# Side-chain edits at the interface of a minibinder and a secreted protein

The binder covered a largely helical surface of its target, a secreted protein, where nonpolar side chains lay among acidic, basic and other polar groups. The binder itself was an 81-residue minibinder that met this surface with its third and fourth helices.

Target sequence, possibly a single domain of the protein: MDYKALFWDVYLWTQQVNEAAARHGMQSPDFWQWVADSTGAICCKYNDHRLAIKQMLMMIEWLEEVYEQQRGRG

Starting binder sequence: SERDELLDILEEVAEEVGSPTAKRQLAILREAGPRIPDYLALVLTEIIDSYRSGEASKEEAARQLENVLGVLVLRVALRNQ

This is the structural model for those sequences.
């Protein structure tokens, strides 16, 4: 497992998320499709190593929290 | 239930597009029973609609479906640790 490469990919992914959110909007299904696609690509690159999976799921859960805040959940 | 109805439609689409991976993913999700977050339910609905309208090819729909279902399946895999 190349830990440096994995954490670098996750870091770059956070920048790509900001660009995707600006382009699509977090309320758009297009944004979440991109999130699913890009998450799958990173996990696949590392052969579904459990650390890669855990990192991406944690990042997605964080995005879900941001999304819920923007919706003004009540 | 609304979840079961969505899963039923997704299974039809998985069969139509010829995705054994999606069929396997859906079987896991039905057995494990996790709630589908609203934002992912919207994406899955868009995939269905785009495929059935002809906007997305079978290959594109299969790819989109497998990626989104993959996120849900990963959540199940980690919960079973």

All structures and outcomes reported here were computed, and they remain predictions that no measurement has verified. Each candidate was made by editing the best design so far, and its edits were carried forward only if it ranked higher.

## Helix 4 opposite target Ala36 and Asp37

With Asn67 changed to Arg, predicted affinity was far lower than for the starting design. Asn67 had rested against target Ala36 and Asp37 and formed a hydrogen bond with the latter. Arginine can pair with aspartate, but this candidate could not be placed reliably on the target, so the longer side chain may have lacked room.

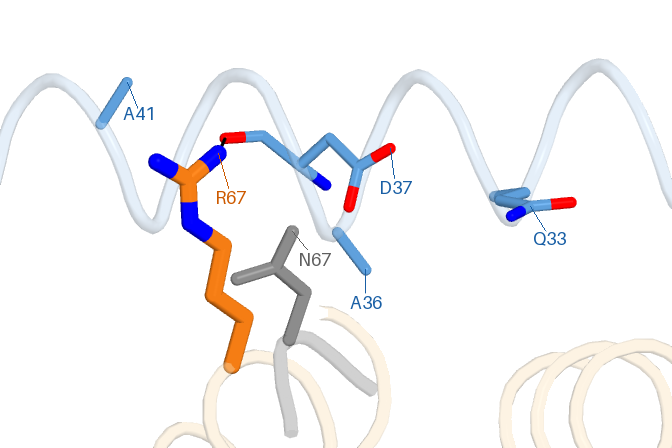
Asn67 to Arg near target Ala36 and Asp37, with the old side chain in gray, the new one in orange and target residues in blue. Only one of the repeated predictions is pictured each time, with dashes for its possible hydrogen bonds; the discussion ignores those that don't recur across predictions.

The Val68 to Phe candidate, also built from the starting design, was modelled as much the weaker binder. Val68 had touched target Ala36, and no dependable binding arrangement emerged with phenylalanine. Alanine lets a neighbouring helix approach closely, which probably left too little space for an aromatic ring.

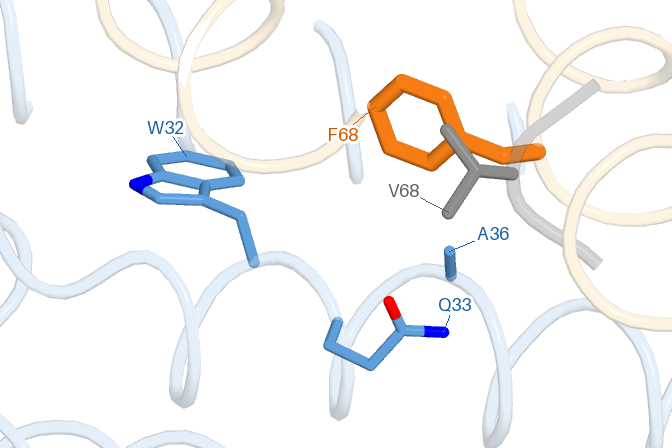
Val68 to Phe with target Trp32, Gln33 and Ala36.

## Helix 3 around target Pro29, Trp32 and Tyr67

Changing Tyr39 to Asp brought a large loss of predicted affinity. The tyrosine had lain against target Trp32, Glu64 and Tyr67, whereas the position of the edited binder was uncertain. A negative charge beside Glu64 and two aromatic rings was plausibly a poor match.

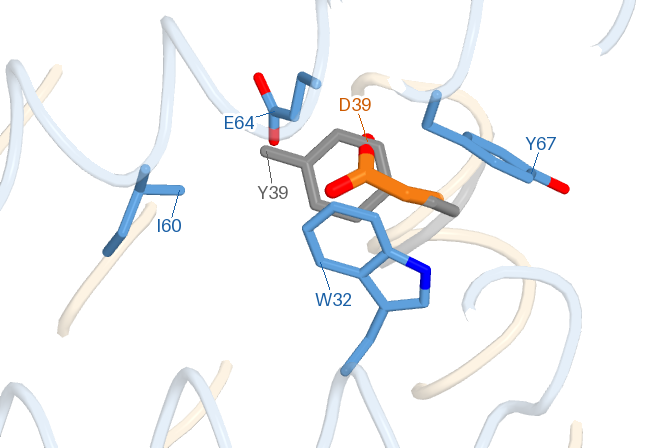
Tyr39 to Asp with target Trp32, Ile60, Glu64 and Tyr67.

The edit Val43 to Ser rendered the binder far less potent in its predicted binding. Valine had nestled among target Pro29, Trp32 and Gln33, and the serine candidate had no well-defined placement. A small polar side chain presumably could not replace that nonpolar contact.

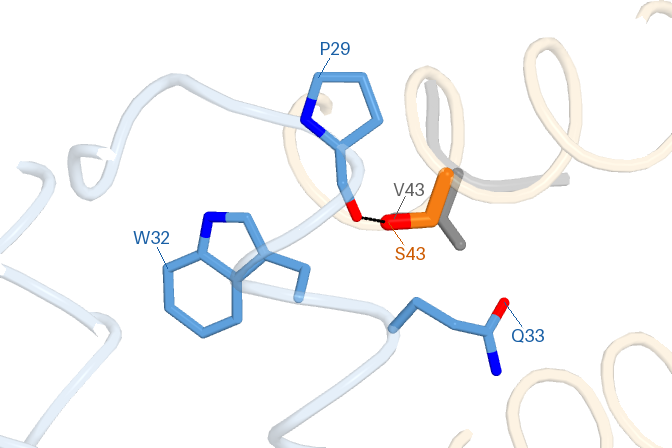
Val43 to Ser beside target Pro29, Trp32 and Gln33.

Taken alone, Tyr39 to Phe was expected to make binding far less tight than in the starting design. The edit removed only the hydroxyl from the ring that had met target Trp32, Glu64 and Tyr67, yet the complex could no longer be modelled with confidence. An aromatic ring was evidently not sufficient here, although the starting contacts did not explain why.

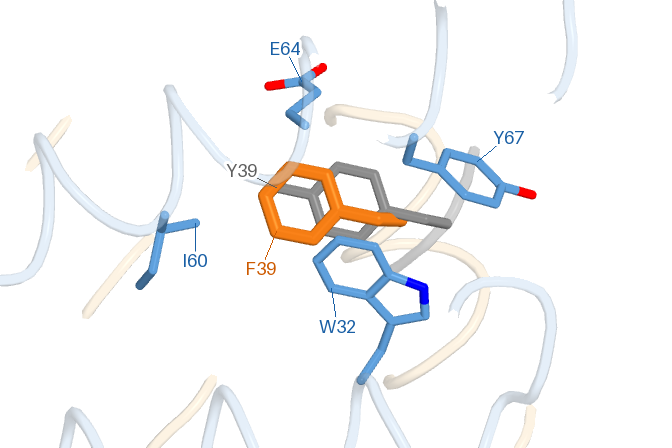
Tyr39 to Phe among target Trp32, Ile60, Glu64 and Tyr67.

Once Val43 to Met and Ile47 to Leu were introduced together, the design became a much weaker binder in the prediction. Val43 had contacted target Pro29, Trp32 and Gln33, while Ile47 had only grazed Gln33. The new contacts could not be established. Methionine may have been too long for the valine site, but neither edit was tested separately.

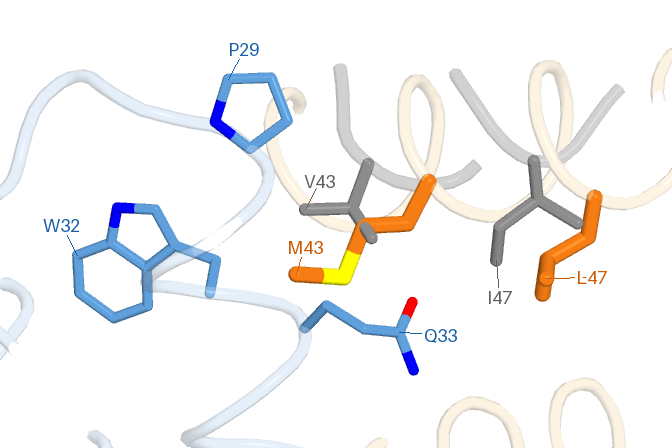
Val43 to Met and Ile47 to Leu with target Pro29, Trp32 and Gln33.

For Ile47 to Arg, predicted affinity was higher than for the starting design. Where isoleucine had merely brushed target Gln33, arginine lay against it, donated a hydrogen bond to it and formed a salt bridge with target Asp30. These polar interactions apparently outweighed the loss of contact between binder Val43 and target Gln33, and between binder Val71 and target Ile60. Arg47 was carried forward.

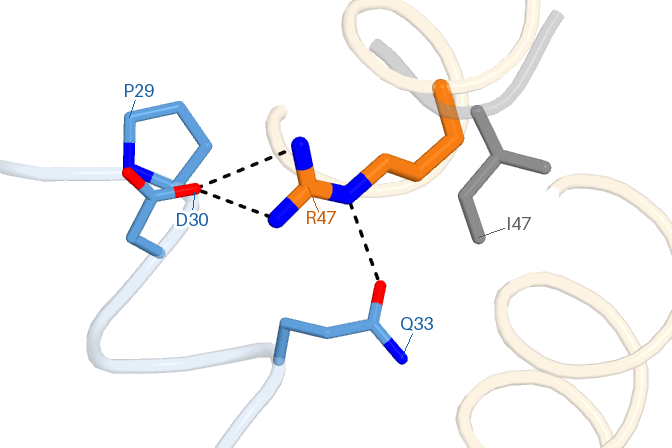
Ile47 to Arg with target Pro29, Asp30 and Gln33.

The Asp38 to Phe candidate was built from the Arg47 design and was predicted to be by far the weaker of the two. Asp38 had formed a salt bridge with target Arg71, whereas phenylalanine only skimmed that residue and target Tyr67. Binder Val71 regained its contact with target Ile60, but this seemingly did not compensate for trading a charge pair for a poorly buried ring.

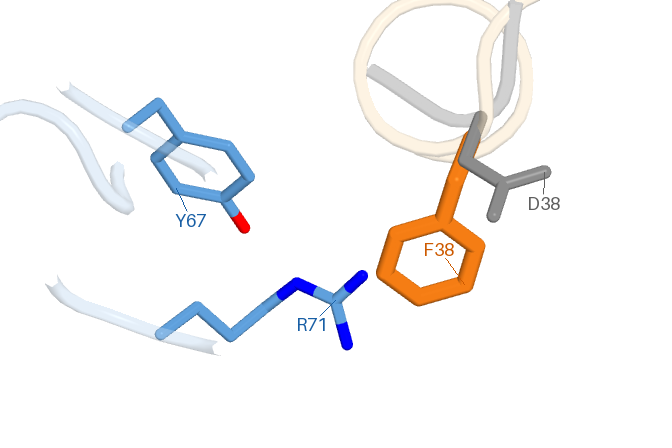
Asp38 to Phe next to target Tyr67 and Arg71.

## Along the length of helix 4

Changing Lys58 to Ser left predicted affinity about level with the best design so far. Neither side chain made lasting contact with the target, which probably accounted for the indifference. Lys58 was retained.

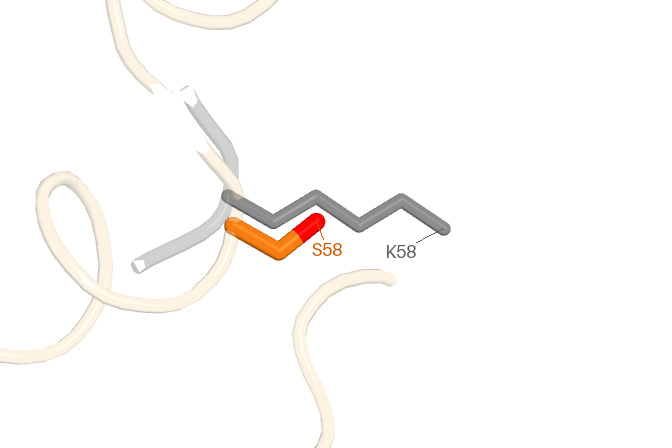
Lys58 to Ser, with no target residue near enough to be drawn.

The edit Leu74 to Arg made the binder far more potent in its modelled binding. Leucine had touched target Ile53 and Leu57. Arginine kept the Ile53 contact, reached target Cys43 and formed a salt bridge with Asp48 in a target loop. Its aliphatic stem probably stood in for leucine while its charged tip gained a partner.

Elsewhere, binder Leu42 met target Pro29, and binder Val43 and Val71 recovered their respective contacts with target Gln33 and Ile60. Arg74 joined Arg47 in the best design so far.

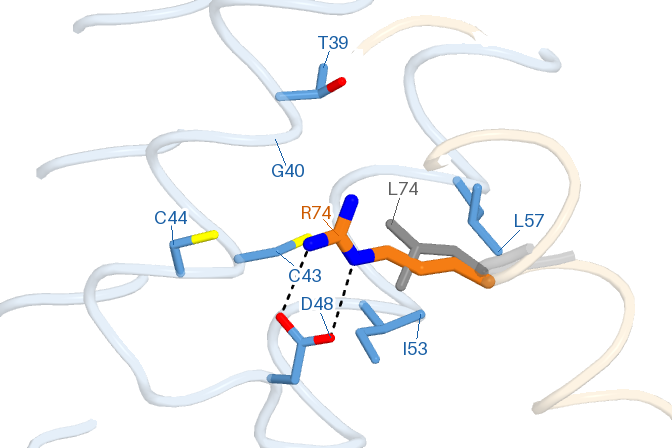
Leu74 to Arg with target residues including Cys43, Asp48, Ile53 and Leu57.

## Both helices along the target stretch from Pro29 to Asp37

On its own, Arg47 to Pro gave a candidate expected to bind far less tightly than the best design so far. The salt bridge to target Asp30 and the hydrogen bond to target Gln33 disappeared, leaving a glancing contact with Gln33. Proline lacks a backbone amide hydrogen and may also have disturbed helix 3 at this point.

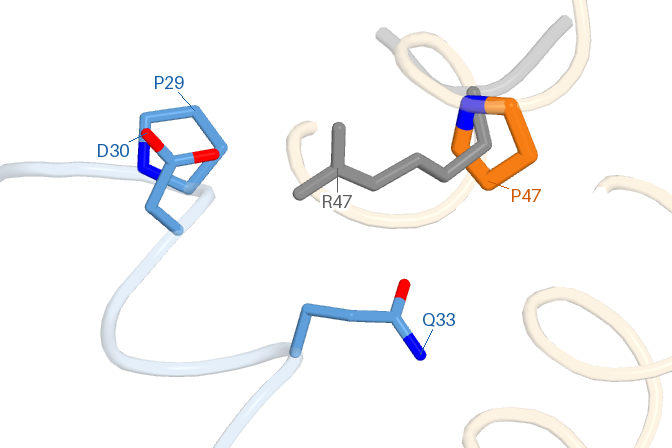
Arg47 to Pro opposite target Pro29, Asp30 and Gln33.

With Leu42 to Tyr and Asn67 to Phe both introduced, predicted binding became much weaker. Leu42 had leaned on target Pro29, and Asn67 had sat against target Ala36 while hydrogen bonding to Asp37. No trustworthy complex was obtained for the candidate. Added bulk at either site, or loss of the hydrogen bond, could have been responsible.

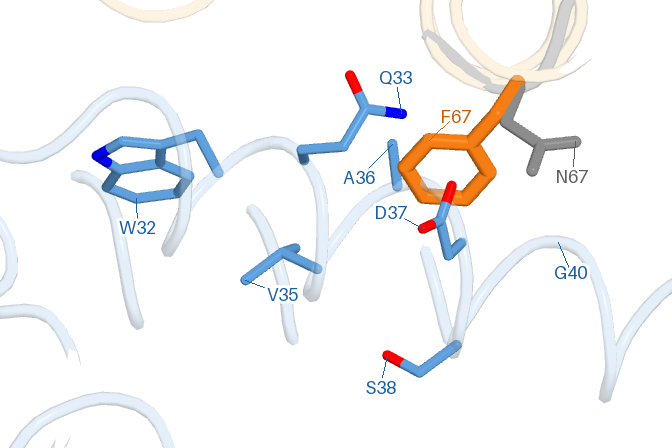
Asn67 to Phe, with the candidate laid onto the earlier design's pose, near target Gln33, Ala36, Asp37 and Gly40.

## Helix 4 opposite target Gln33 and Lys54

For Gln64 to Met combined with Leu78 to Met, predicted affinity was similar to that of the best design so far. Met64 preserved both the packing and the backbone hydrogen bond with target Gln33. Met78, like leucine, lay against target Ile53, Lys54 and Leu57. The unchanged contacts were consistent with the outcome, and neither edit was kept.

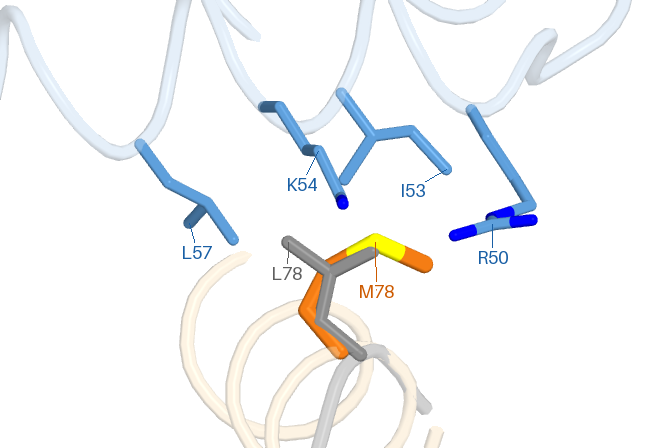
Leu78 to Met with target Arg50, Ile53, Lys54 and Leu57.

The Leu78 to Glu candidate, built from the same design, was modelled as neither clearly stronger nor weaker. Glutamate still touched target Ile53, Lys54 and Leu57 and added a salt bridge with Lys54. Meanwhile, binder Arg74 gained a contact with target Leu57 and binder Arg75 lost one. The cost of placing a charge beside nonpolar residues may have cancelled the benefit of the bridge, and Leu78 stayed.

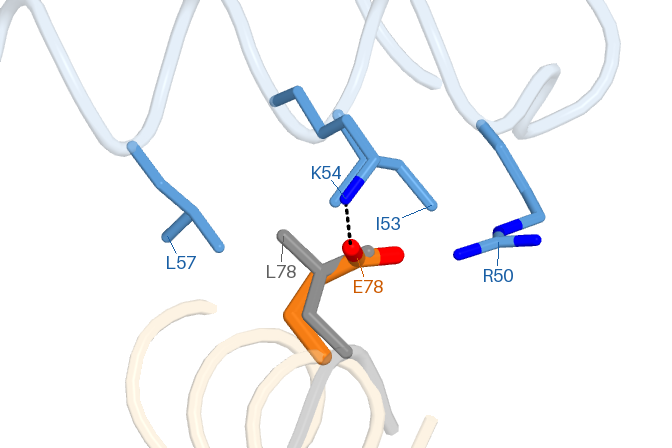
Leu78 to Glu beside target Arg50, Ile53, Lys54 and Leu57.

## Both helices around target Trp32, Asp37 and Ile60

Pairing Val43 to Tyr with Arg63 to Ser led to a large predicted loss of affinity. Tyr43 retained contact with target Pro29 and Gln33 and hydrogen bonded to Gln33, but no longer touched Trp32. Ser63 offered nothing in place of the arginine's salt bridge with target Asp37.

Binder Leu42 also lost target Pro29, and binder Arg47 lost its salt bridge to target Asp30 and its hydrogen bond to Gln33. The larger ring may have displaced its neighbours, although the effects of the two edits could not be separated.

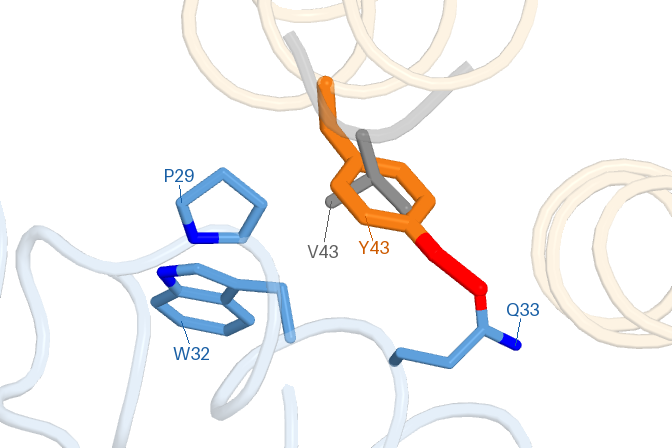
Val43 to Tyr with target Pro29, Trp32 and Gln33.

Once Tyr39 to Pro and Val71 to Ile were introduced, the design became a tighter binder in the prediction. Pro39 kept the contacts with target Trp32, Glu64 and Tyr67, though not the hydrogen bond to Glu64 that tyrosine had made in the preceding best design. Ile71, like valine, touched target Ala36 and Ile60. Binder Pro37 now met target Glu64, and binder Asp38 settled against target Arg71 while coming close to the like charge of target Glu68. Binder Gln81 lost contact with target Arg50.

Proline is often tolerated in the first turn of a helix, where position 39 lay, and isoleucine may have filled its site more fully. Neither edit could be credited alone, and both were kept.

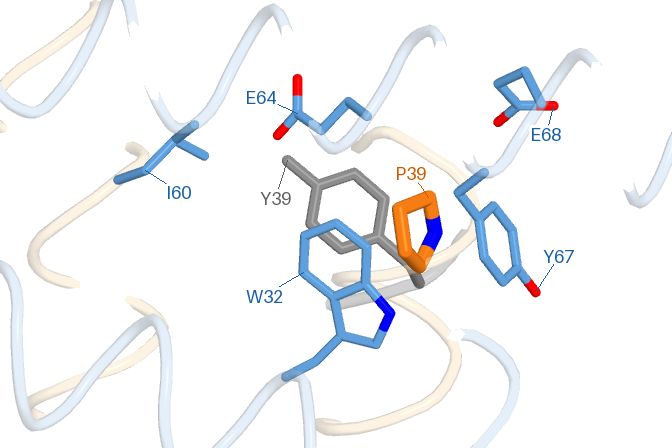
Tyr39 to Pro with target Trp32, Ile60, Glu64, Tyr67 and Glu68.

## The interface as a whole

The best design overall carried Tyr39 to Pro, Ile47 to Arg, Val71 to Ile and Leu74 to Arg. It was predicted to bind far better than the starting design, and its interface was modelled with confidence.

Final binder sequence: SERDELLDILEEVAEEVGSPTAKRQLAILREAGPRIPDPLALVLTERIDSYRSGEASKEEAARQLENVLGILVRRVALRNQ

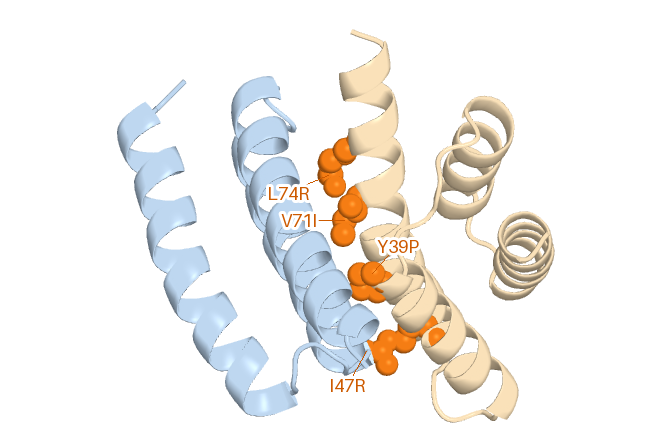
The final complex, with the target in pale blue, the binder in pale orange and side chains that differ from the start as orange spheres.

The predictions favored a compact, mostly aliphatic centre, with binder Val43 against target Pro29 and Trp32, Val68 against target Ala36, and Ile71 against target Ala36 and Ile60. Beside these, they favored a small hydrogen-bonding residue, binder Asn67, facing target Asp37. Proline served at binder position 39, at least alongside Ile71, whereas aspartate and phenylalanine fared far worse than tyrosine.

Around this centre, the predictions favored complementary charges, above all binder Arg74 reaching target Asp48, along with binder Arg47 at target Asp30 and binder Asp38 at target Arg71. Binder Arg63 and Arg75 bridged to target Asp37 and Glu64, respectively, but were never tested in isolation. Binder positions 58, 64 and 78 tolerated the edits tried without a clear gain, even when a salt bridge was added. On this computed evidence, the changes to avoid were bulky side chains at binder positions 67 and 68, serine and possibly larger residues at 43, proline at 47, and an aromatic ring in place of the acid at 38.